Antibody variants against archaeal ribosomal protein uL23

An aspartate on a helix near the C-terminus is the most distinctive residue of this site, with an antibody loop offering it hydrogen bonds from both backbone and side chains. It belongs to the target, the archaeal large ribosomal subunit protein uL23, and the binder is an antibody Fv. All structures and binding outcomes here are computed, and none has been checked by experiment.

Target sequence: MPSIDEQLKARRIILYPITSEKAMTLVERENTITFAVGMNASKMDIRKAVEILYSVKVEDVRTIITHKGYKKAYVRLAEGYSASDLAIRLGMI

Starting design: VH: QVQLVQSGAEVKKPGASVKVSCKASGYTLIFYATHWVRQAPGQGLEWMGWIIPQFGITNYAQKVQGRVTMTADTSTSTAYMDLRSLRSDDTAVYYCARLVSKTQEDVWGQGTTVTVSS VL: DIVMTQTPLSLSVTPGQPASISCKSSQSRYNRGVKFRLYWYLQKPGQPPQLLIYEVSNRDSGVPDRFSGSGSGTDFTLKISRVEAEDVGIYYCMQYLRGTATFGQGTKVEIK

Predicted structure:
Amino acid sequence: MPSIDEQLKARRIILYPITSEKAMTLVERENTITFAVGMNASKMDIRKAVEILYSVKVEDVRTIITHKGYKKAYVRLAEGYSASDLAIRLGMI
Amino acid sequence: QVQLVQSGAEVKKPGASVKVSCKASGYTLIFYATHWVRQAPGQGLEWMGWIIPQFGITNYAQKVQGRVTMTADTSTSTAYMDLRSLRSDDTAVYYCARLVSKTQEDVWGQGTTVTVSS
Amino acid sequence: DIVMTQTPLSLSVTPGQPASISCKSSQSRYNRGVKFRLYWYLQKPGQPPQLLIYEVSNRDSGVPDRFSGSGSGTDFTLKISRVEAEDVGIYYCMQYLRGTATFGQGTKVEIK
């Protein structure tokens, strides 16, 4: 069970969901949720944060730093976990 | 047991505001969108919007945009819907809800009657 | 600007007979491969709405198998194979798209 400290750290890493049309297509087609994340968060930090906050398993994390100066993470969920289900839970779709 | 319990009935005059509360138990409010839906007497269901407390973001129905504010207090596990500049056609029962997904059940509050009359 | 149109708006059914409710969306889905977020609710007198069917055809937990949903594109149907007294109420379809929900106007089902 994640500690309160682990949960608070995870919440500081995962800043908000990206709901662009491209991001929503990734939910359905690639089982992937797109988040804005802390600039200093590593792929492992992001994986752990998503798994802690949402009780899912993560298959892969990809990151980019956007020209607007924030870090975007593409988080693909492992088989058996649905990004579309999580997106509904989060109010994205 | 998962439950949403709302505040009691309100009677307001046109031009006033109302703030309806929705207390969640049996789940962690911060990680779920909370939706608000209203129903005028003898009418159908009308979606008003949602809040995602974790991120502090909202999405409001166009019809109420500019008059509604949805908030949440995660320490008390309570969501709020504040509707301002009330009109007689805002008379309705107001529901809060958590929508269904593969990992969660659909949950509705009991409803809060708001009557706007002069 | 989605409009969900239900027909009929009122239905009077002899107990044990089937009932069918139609729901049409003013917009079809736009993304290939995206599941339809089409739901059916029953609101019994004096109660909040309760979910019957999610994602077109999946029954919610505890919903009897006499309820079934079907459809695609813009046209969706809820069927009750044998209406019982406890099925009285107002049925709503709802489409959830890009974080917004749109309800149909409702179909009142009564026992005659």
């Amino acid at each position: 069970m994640p500690s309160i400290d682990e949960q608070l750290k995870a919440r500081r890493i995962i800043l908000y969901p990206i709901t662009s049309e491209k991001a929503m297509t990734l939910v359905e087609r690639e089982n992937t949720i797109t988040f804005a994340v802390g600039m200093n968060a590593s792929k492992m930090d992001i994986r752990k944060a998503v798994e802690i906050l949402y009780s899912v398993k993560v298959e892969d994390v990809r990151t980019i730093i956007t020209h607007k100066g924030y870090k975007k993470a593409y988080v693909r969920l492992a088989e058996g976990y649905s990004a579309s289900d999580l997106a509904i839970r989060l109010g994205m779709i | 047991q998962v439950q949403l319990v709302q505040s009691g009935a309100e009677v307001k005059k046109p031009g006033a505001s109302v703030k309806v509360s929705c207390k969640a138990s049996g789940y962690t409010l911060i990680f779920y969108a909370t939706h608000w839906v209203r129903q005028a007497p003898g009418q159908g269901l009308e979606w008003m919007g949602w809040i995602i407390p974790q991120f502090g973001i909202t999405n409001y129905a166009q019809k109420v945009q500019g008059r509604v504010t949805m908030t949440a207090d995660t320490s008390t596990s309570t969501a709020y819907m504040d509707l301002r500049s009330l009109r007689s056609d805002d008379t309705a029962v107001y529901y809060c809800a958590r929508l269904v997904s593969k990992t969660q059940e659909d949950v509705w509050g009991q409803g809060t009657t708001v009557t706007v009359s002069s | 600007d989605i409009v969900m149109t239900q027909t009929p708006l009122s239905l009077s059914v002899t107990p044990g007979q089937p009932a069918s409710i139609s729901c049409k969306s003013s917009q079809s889905r736009y993304n290939r491969g995206v599941k339809f977020r089409l739901y059916w609710y029953l609101q019994k007198p004096g109660q909040p709405p309760q979910l019957l069917i999610y994602e077109v055809s999946n029954r919610d937990s505890g919903v009897p198998d006499r309820f079934s949903g079907s459809g695609s594109g813009t046209d969706f149907t809820l069927k009750i194979s044998r209406v019982e007294a406890e099925d009285v109420g107002i049925y709503y379809c709802m489409q959830y798209l890009r974080g917004t929900a749109t309800f149909g106007q409702g179909t009142k089902v009564e026992i005659k």

Numbering is sequential along each chain, not by an antibody scheme. In the starting model, heavy-chain CDR-H3 meets the aspartate, target D85, while CDR-H1 and CDR-H2 lie around target L53, Y54 and I14 to P17. The light chain reaches target E28, I88 and I93. Each trial starts from the best design so far and is compared with it, and mutations are carried forward only where stated.

Trial 1, heavy-chain Q54E, is predicted to impair binding severely. The CDR-H2 glutamine lies against target Y54 and hydrogen-bonds to it, whereas the variant cannot be placed reliably. Glutamate has nearly the same shape, so the likely cause is its negative charge in a partly hydrophobic setting, or the loss of the amide donor.

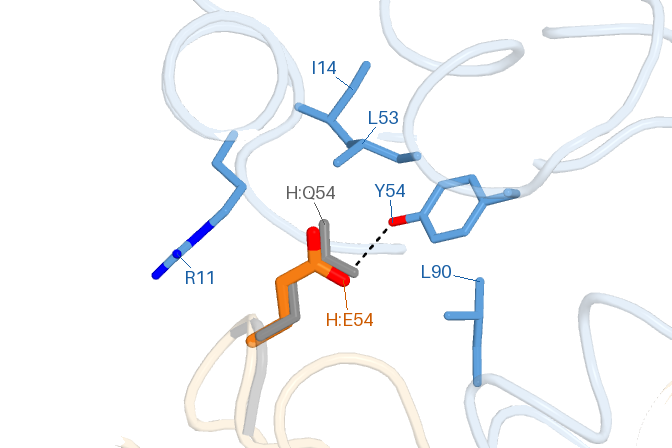
Heavy-chain Q54E, with the old side chain in gray, the new one in orange and target R11, I14, L53, Y54 and L90 in blue. Each close-up shows one of several predicted models, with close polar atoms joined by dashes; the description keeps to bonds found in a majority of the models.

Trial 2 combines heavy-chain T103H with light-chain N31T, and the modelled interface deteriorates. Heavy-chain T103 hydrogen-bonds to target D85 through both backbone and hydroxyl, while light-chain N31, in CDR-L1, only grazes target E21. The variant's pose is uncertain, and this trial alone cannot separate the mutations.

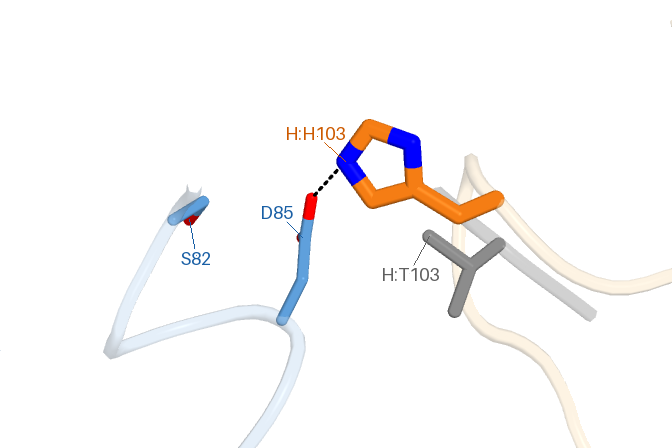
Heavy-chain T103H beside target S82 and D85.

With heavy-chain F55M, trial 3 is expected to give a much weaker binder. The CDR-H2 phenylalanine rests on target I14, L15, Y16 and P17, and no dependable pose emerges with methionine. A flexible side chain, though hydrophobic, probably covers this patch less well than a flat ring.

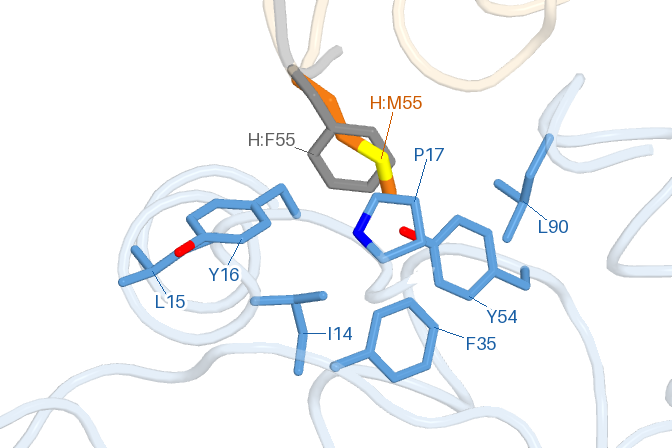
Heavy-chain F55M among target I14 to P17, F35, Y54 and L90.

Trial 4 makes light-chain R37D and is predicted to impair binding. The CDR-L1 arginine forms a salt bridge with target E28 and leans on target I88. The new contacts are unresolved, but aspartate presumably falls short of the isoleucine and brings a like charge near the glutamate.

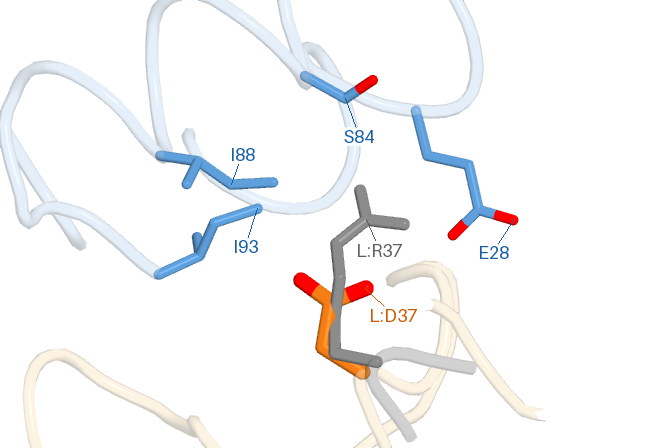
Light-chain R37D with target E28, S84, I88 and I93.

In trial 5, light-chain Y96W, the modelled interface deteriorates. The CDR-L3 tyrosine sits against target I93. Tryptophan may be too bulky for that space, although there is no trustworthy pose to confirm this.

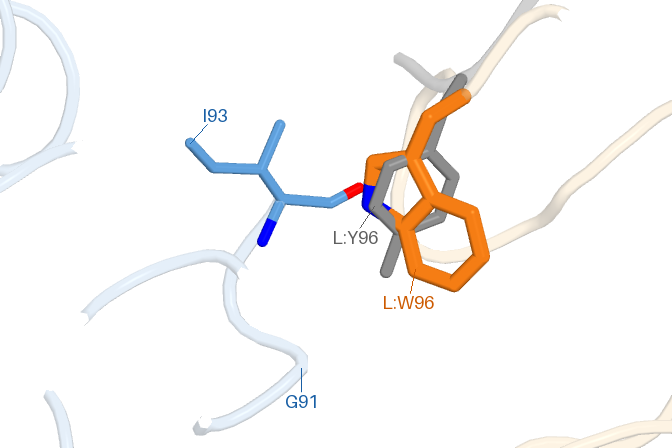
Light-chain Y96W near target G91 and I93.

Trial 6 pairs heavy-chain F55M with light-chain R98Y and is expected to yield a far weaker binder. Light-chain R98, in CDR-L3, only brushes target I93, and the variant finds no settled position. Heavy-chain F55M alone already causes a large predicted loss, which the added tyrosine does not rescue.

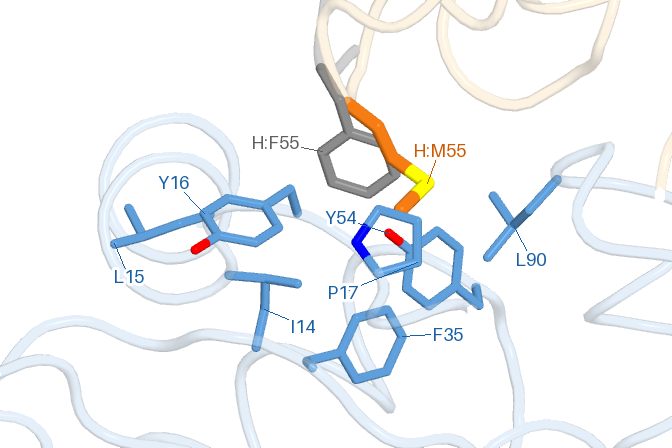
Heavy-chain F55M laid onto the earlier design's pose, with target I14 to P17, F35, Y54 and L90.

Heavy-chain F55Y, in trial 7, is predicted to impair binding greatly. Tyrosine keeps the ring that covers target I14 to P17 and adds only a hydroxyl, yet the complex becomes uncertain. The patch seems to have little tolerance for either the extra length or the polarity.

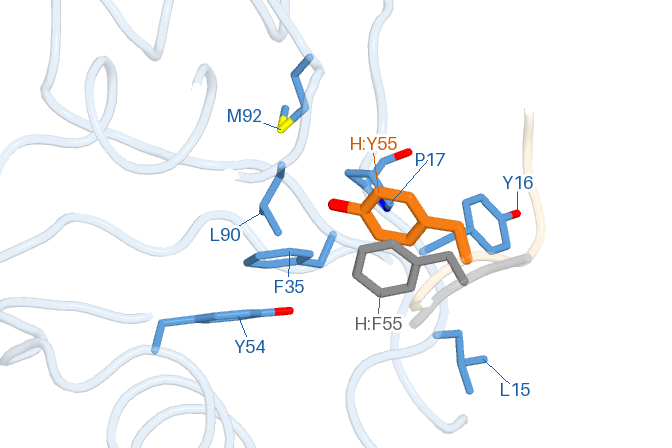
Heavy-chain F55Y overlaid on the earlier pose, with target L15 to P17, F35, Y54, L90 and M92.

Trial 8 introduces heavy-chain T103R, and the result is expected to be a weaker binder. Arginine could in principle pair with target D85, but no reliable pose supports that. An opposite charge apparently does not replace the threonine's close hydrogen bonding.

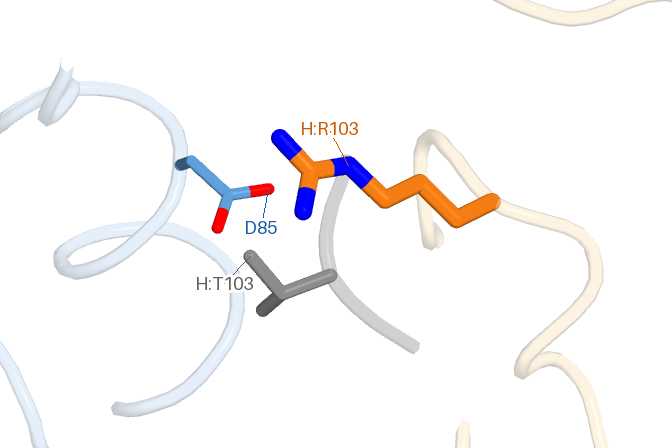
Heavy-chain T103R placed on the earlier pose beside target D85.

In trial 9, with heavy-chain V100I and K102L, the modelled interface deteriorates sharply. Within CDR-H3, the valine makes only glancing contact with target I88, while the lysine lies against target D85 and bonds to it through the backbone. Losing a positive charge near the aspartate is a plausible cause, but the new pose is unresolved and neither mutation is isolated.

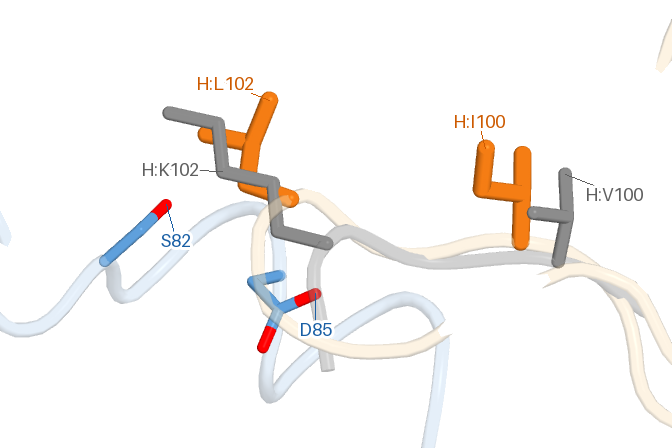
Heavy-chain K102L and V100I with target S82 and D85.

Trial 10 makes heavy-chain T103H alone and is predicted to impair binding severely. The hydroxyl that bonds to target D85 is gone, and the variant has no well-defined placement. Together with the arginine result, this suggests a need for a small hydrogen-bonding side chain. The contacts do not explain the milder loss alongside light-chain N31T.

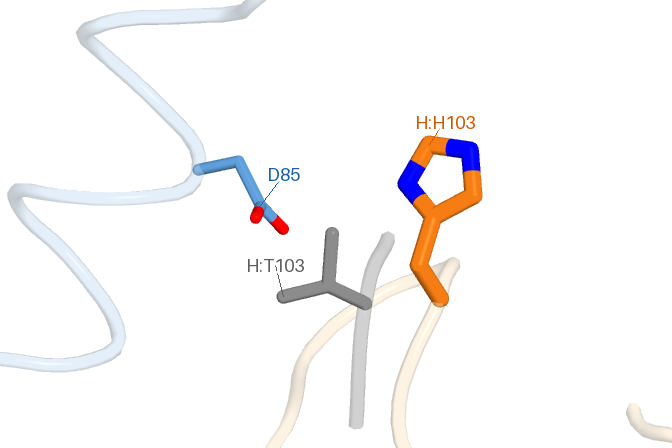
Heavy-chain T103H superimposed on the earlier pose at target D85.

Light-chain R32D, in trial 11, is expected to give a much weaker binder. This CDR-L1 arginine only skims target R29, too little contact to explain the loss, and the variant's pose is uncertain. Repulsion between the new aspartate and nearby target E21 is one possibility.

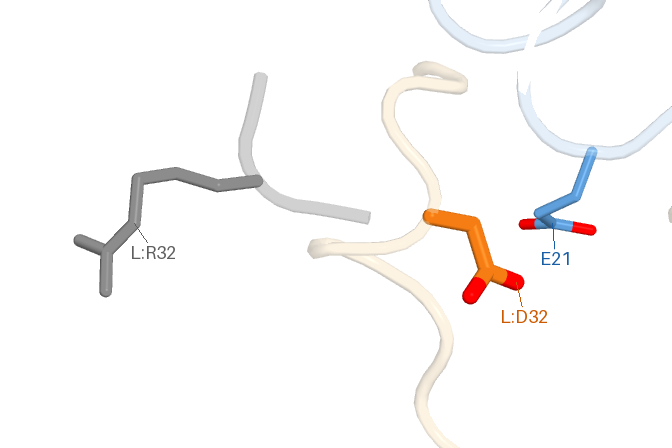
Light-chain R32D laid onto the earlier pose near target E21.

Trial 12 combines heavy-chain F31Y with light-chain R32Q, and the modelled interface improves greatly. In CDR-H1, phenylalanine rests on target L53. Tyrosine keeps that contact, extends it to target Y54 and hydrogen-bonds to target Q7, as suits a hydrophobic surface with a polar edge. Light-chain Q32 turns a marginal contact with target R29 into a backbone hydrogen bond. Either mutation may contribute, and both are carried forward in the best design so far.

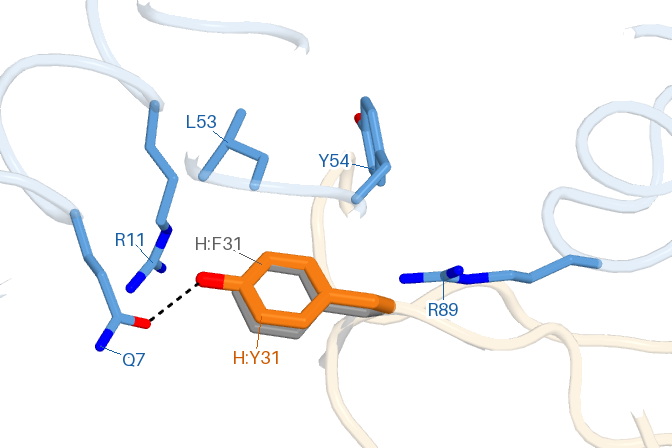
Heavy-chain F31Y with target Q7, R11, L53, Y54 and R89.

Trial 13, light-chain V34N, is predicted to impair binding greatly. The CDR-L1 valine sits against target E28, which asparagine hardly reaches. A branched nonpolar side chain probably fits this helix surface better than an amide that gains no hydrogen bond there.

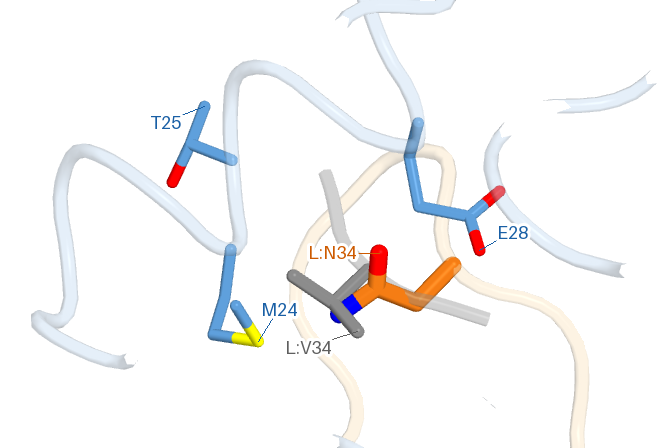
Light-chain V34N beside target M24, T25 and E28.

Trial 14 applies heavy-chain Q54E to the updated design, which is then expected to be a far weaker binder. The glutamine's hydrogen bond to target Y54 again gives way to an uncertain pose, so the mutations from trial 12 do not offset the cost of glutamate.

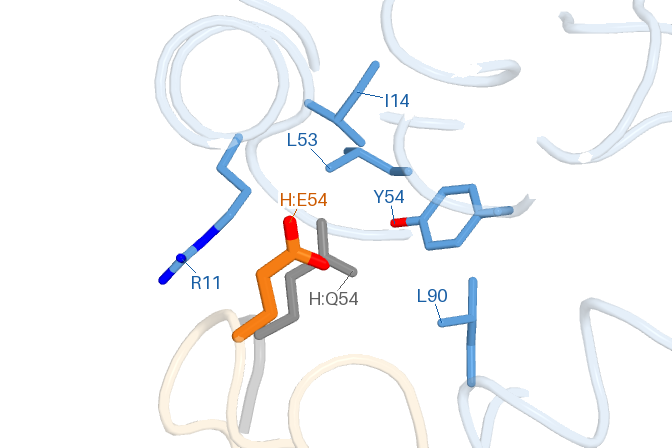
Heavy-chain Q54E overlaid on the earlier pose, with target R11, I14, L53, Y54 and L90.

Light-chain Y30L, in trial 15, leaves predicted binding about the same. Neither side chain at this CDR-L1 position keeps a steady contact with the target, which probably explains the tolerance. The tyrosine stays.

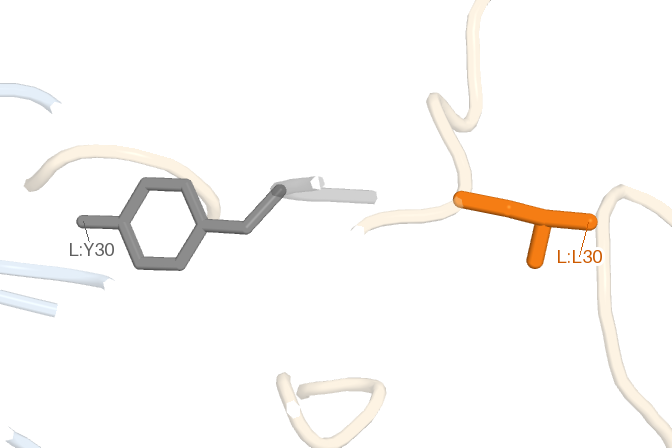
Light-chain Y30L, with the old binder laid onto the new pose and no target residue close enough to draw.

In trial 16, heavy-chain Q54W, the modelled interface holds roughly level. Tryptophan gives up the contacts with target Y54, spreads over target Q7, A10, R11 and L53, and makes a backbone hydrogen bond with target R11. Elsewhere, heavy-chain Y32 meets target Y54, heavy-chain Y32 and T103 gain hydrogen bonds to target R89, and heavy-chain S101 loses its packing against target D85. These changes appear to cancel, suggesting that glutamate's problem is its charge more than the missing amide. The glutamine is retained.

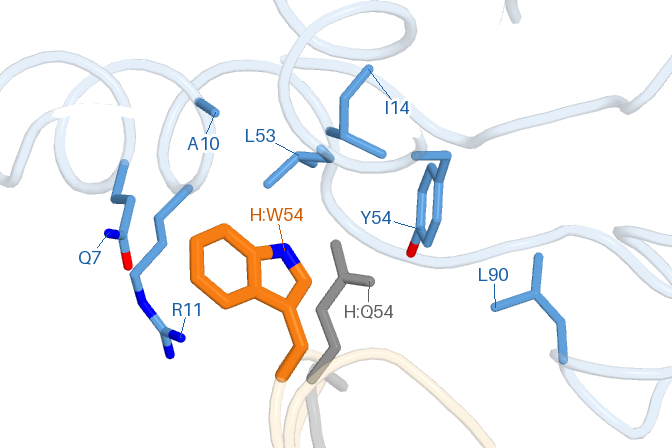
Heavy-chain Q54W among target Q7, A10, R11, I14, L53, Y54 and L90.

Trial 17 makes heavy-chain V100F and is predicted to improve binding. Like valine, phenylalanine only grazes target I88, so direct contacts do not explain the gain. The ring might help support CDR-H3 from within the antibody. The mutation joins the best design so far.

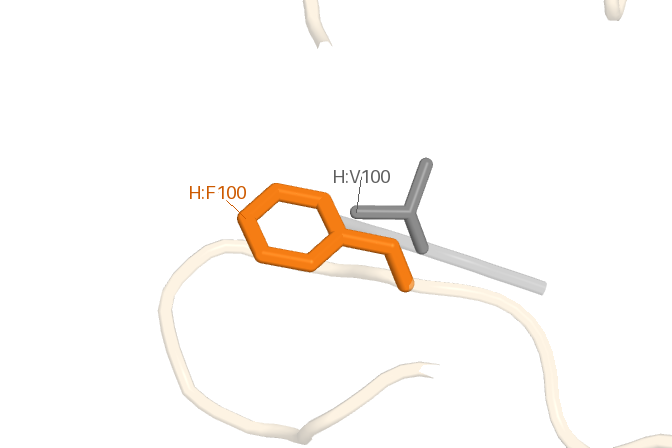
Heavy-chain V100F, with no target residue close enough to draw.

With light-chain R37Y, trial 18 is expected to give a stronger binder. In the best design so far, the arginine touches target I88 but no longer shows its salt bridge. Tyrosine hydrogen-bonds to target E28 and lies against target S84, I88 and I93. Light-chain K35 also gains a hydrogen bond to target S84, while light-chain Y96 loses one to the backbone of target G91. Unlike aspartate, tyrosine seems to suit both the isoleucines and the glutamate, and it is kept.

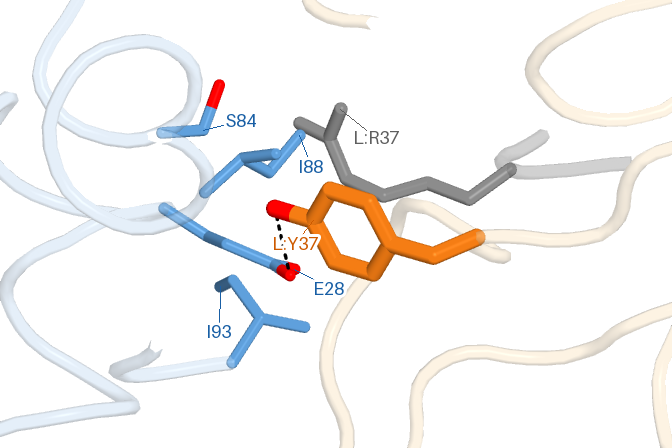
Light-chain R37Y with target E28, S84, I88 and I93.

The best design overall carries heavy-chain F31Y and V100F with light-chain R32Q and R37Y. Its interface is modelled with confidence, and it is expected to be a much stronger binder than the start.

Final design: VH: QVQLVQSGAEVKKPGASVKVSCKASGYTLIYYATHWVRQAPGQGLEWMGWIIPQFGITNYAQKVQGRVTMTADTSTSTAYMDLRSLRSDDTAVYYCARLFSKTQEDVWGQGTTVTVSS VL: DIVMTQTPLSLSVTPGQPASISCKSSQSRYNQGVKFYLYWYLQKPGQPPQLLIYEVSNRDSGVPDRFSGSGSGTDFTLKISRVEAEDVGIYYCMQYLRGTATFGQGTKVEIK

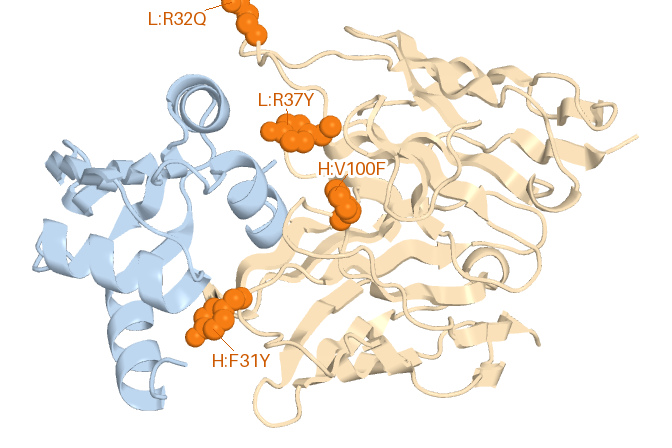
The whole final complex, with the target in pale blue, the binder in pale orange and side chains that differ from the start as orange spheres.

The predictions favor a binder that surrounds target D85 with hydrogen bonds from heavy-chain S101, K102 and T103, with the small threonine preferred to histidine or arginine. They favor an unsubstituted phenyl ring at heavy-chain 55 against target I14 to P17, and an uncharged residue, glutamine or tryptophan, at heavy-chain 54. Backbone hydrogen bonds from heavy-chain A33 to target R89 and light-chain G99 to target I93 also support the final model, though no trial tests them.

Tyrosine is favored where a hydrophobic surface borders a polar partner, at light-chain 37 and possibly at heavy-chain 31, whose effect is not separated from light-chain R32Q. The models also prefer valine at light-chain 34, tyrosine over tryptophan at light-chain 96, and phenylalanine at heavy-chain 100. They argue against methionine or tyrosine at heavy-chain 55, asparagine at light-chain 34, and acidic side chains at heavy-chain 54 or light-chain 32 and 37.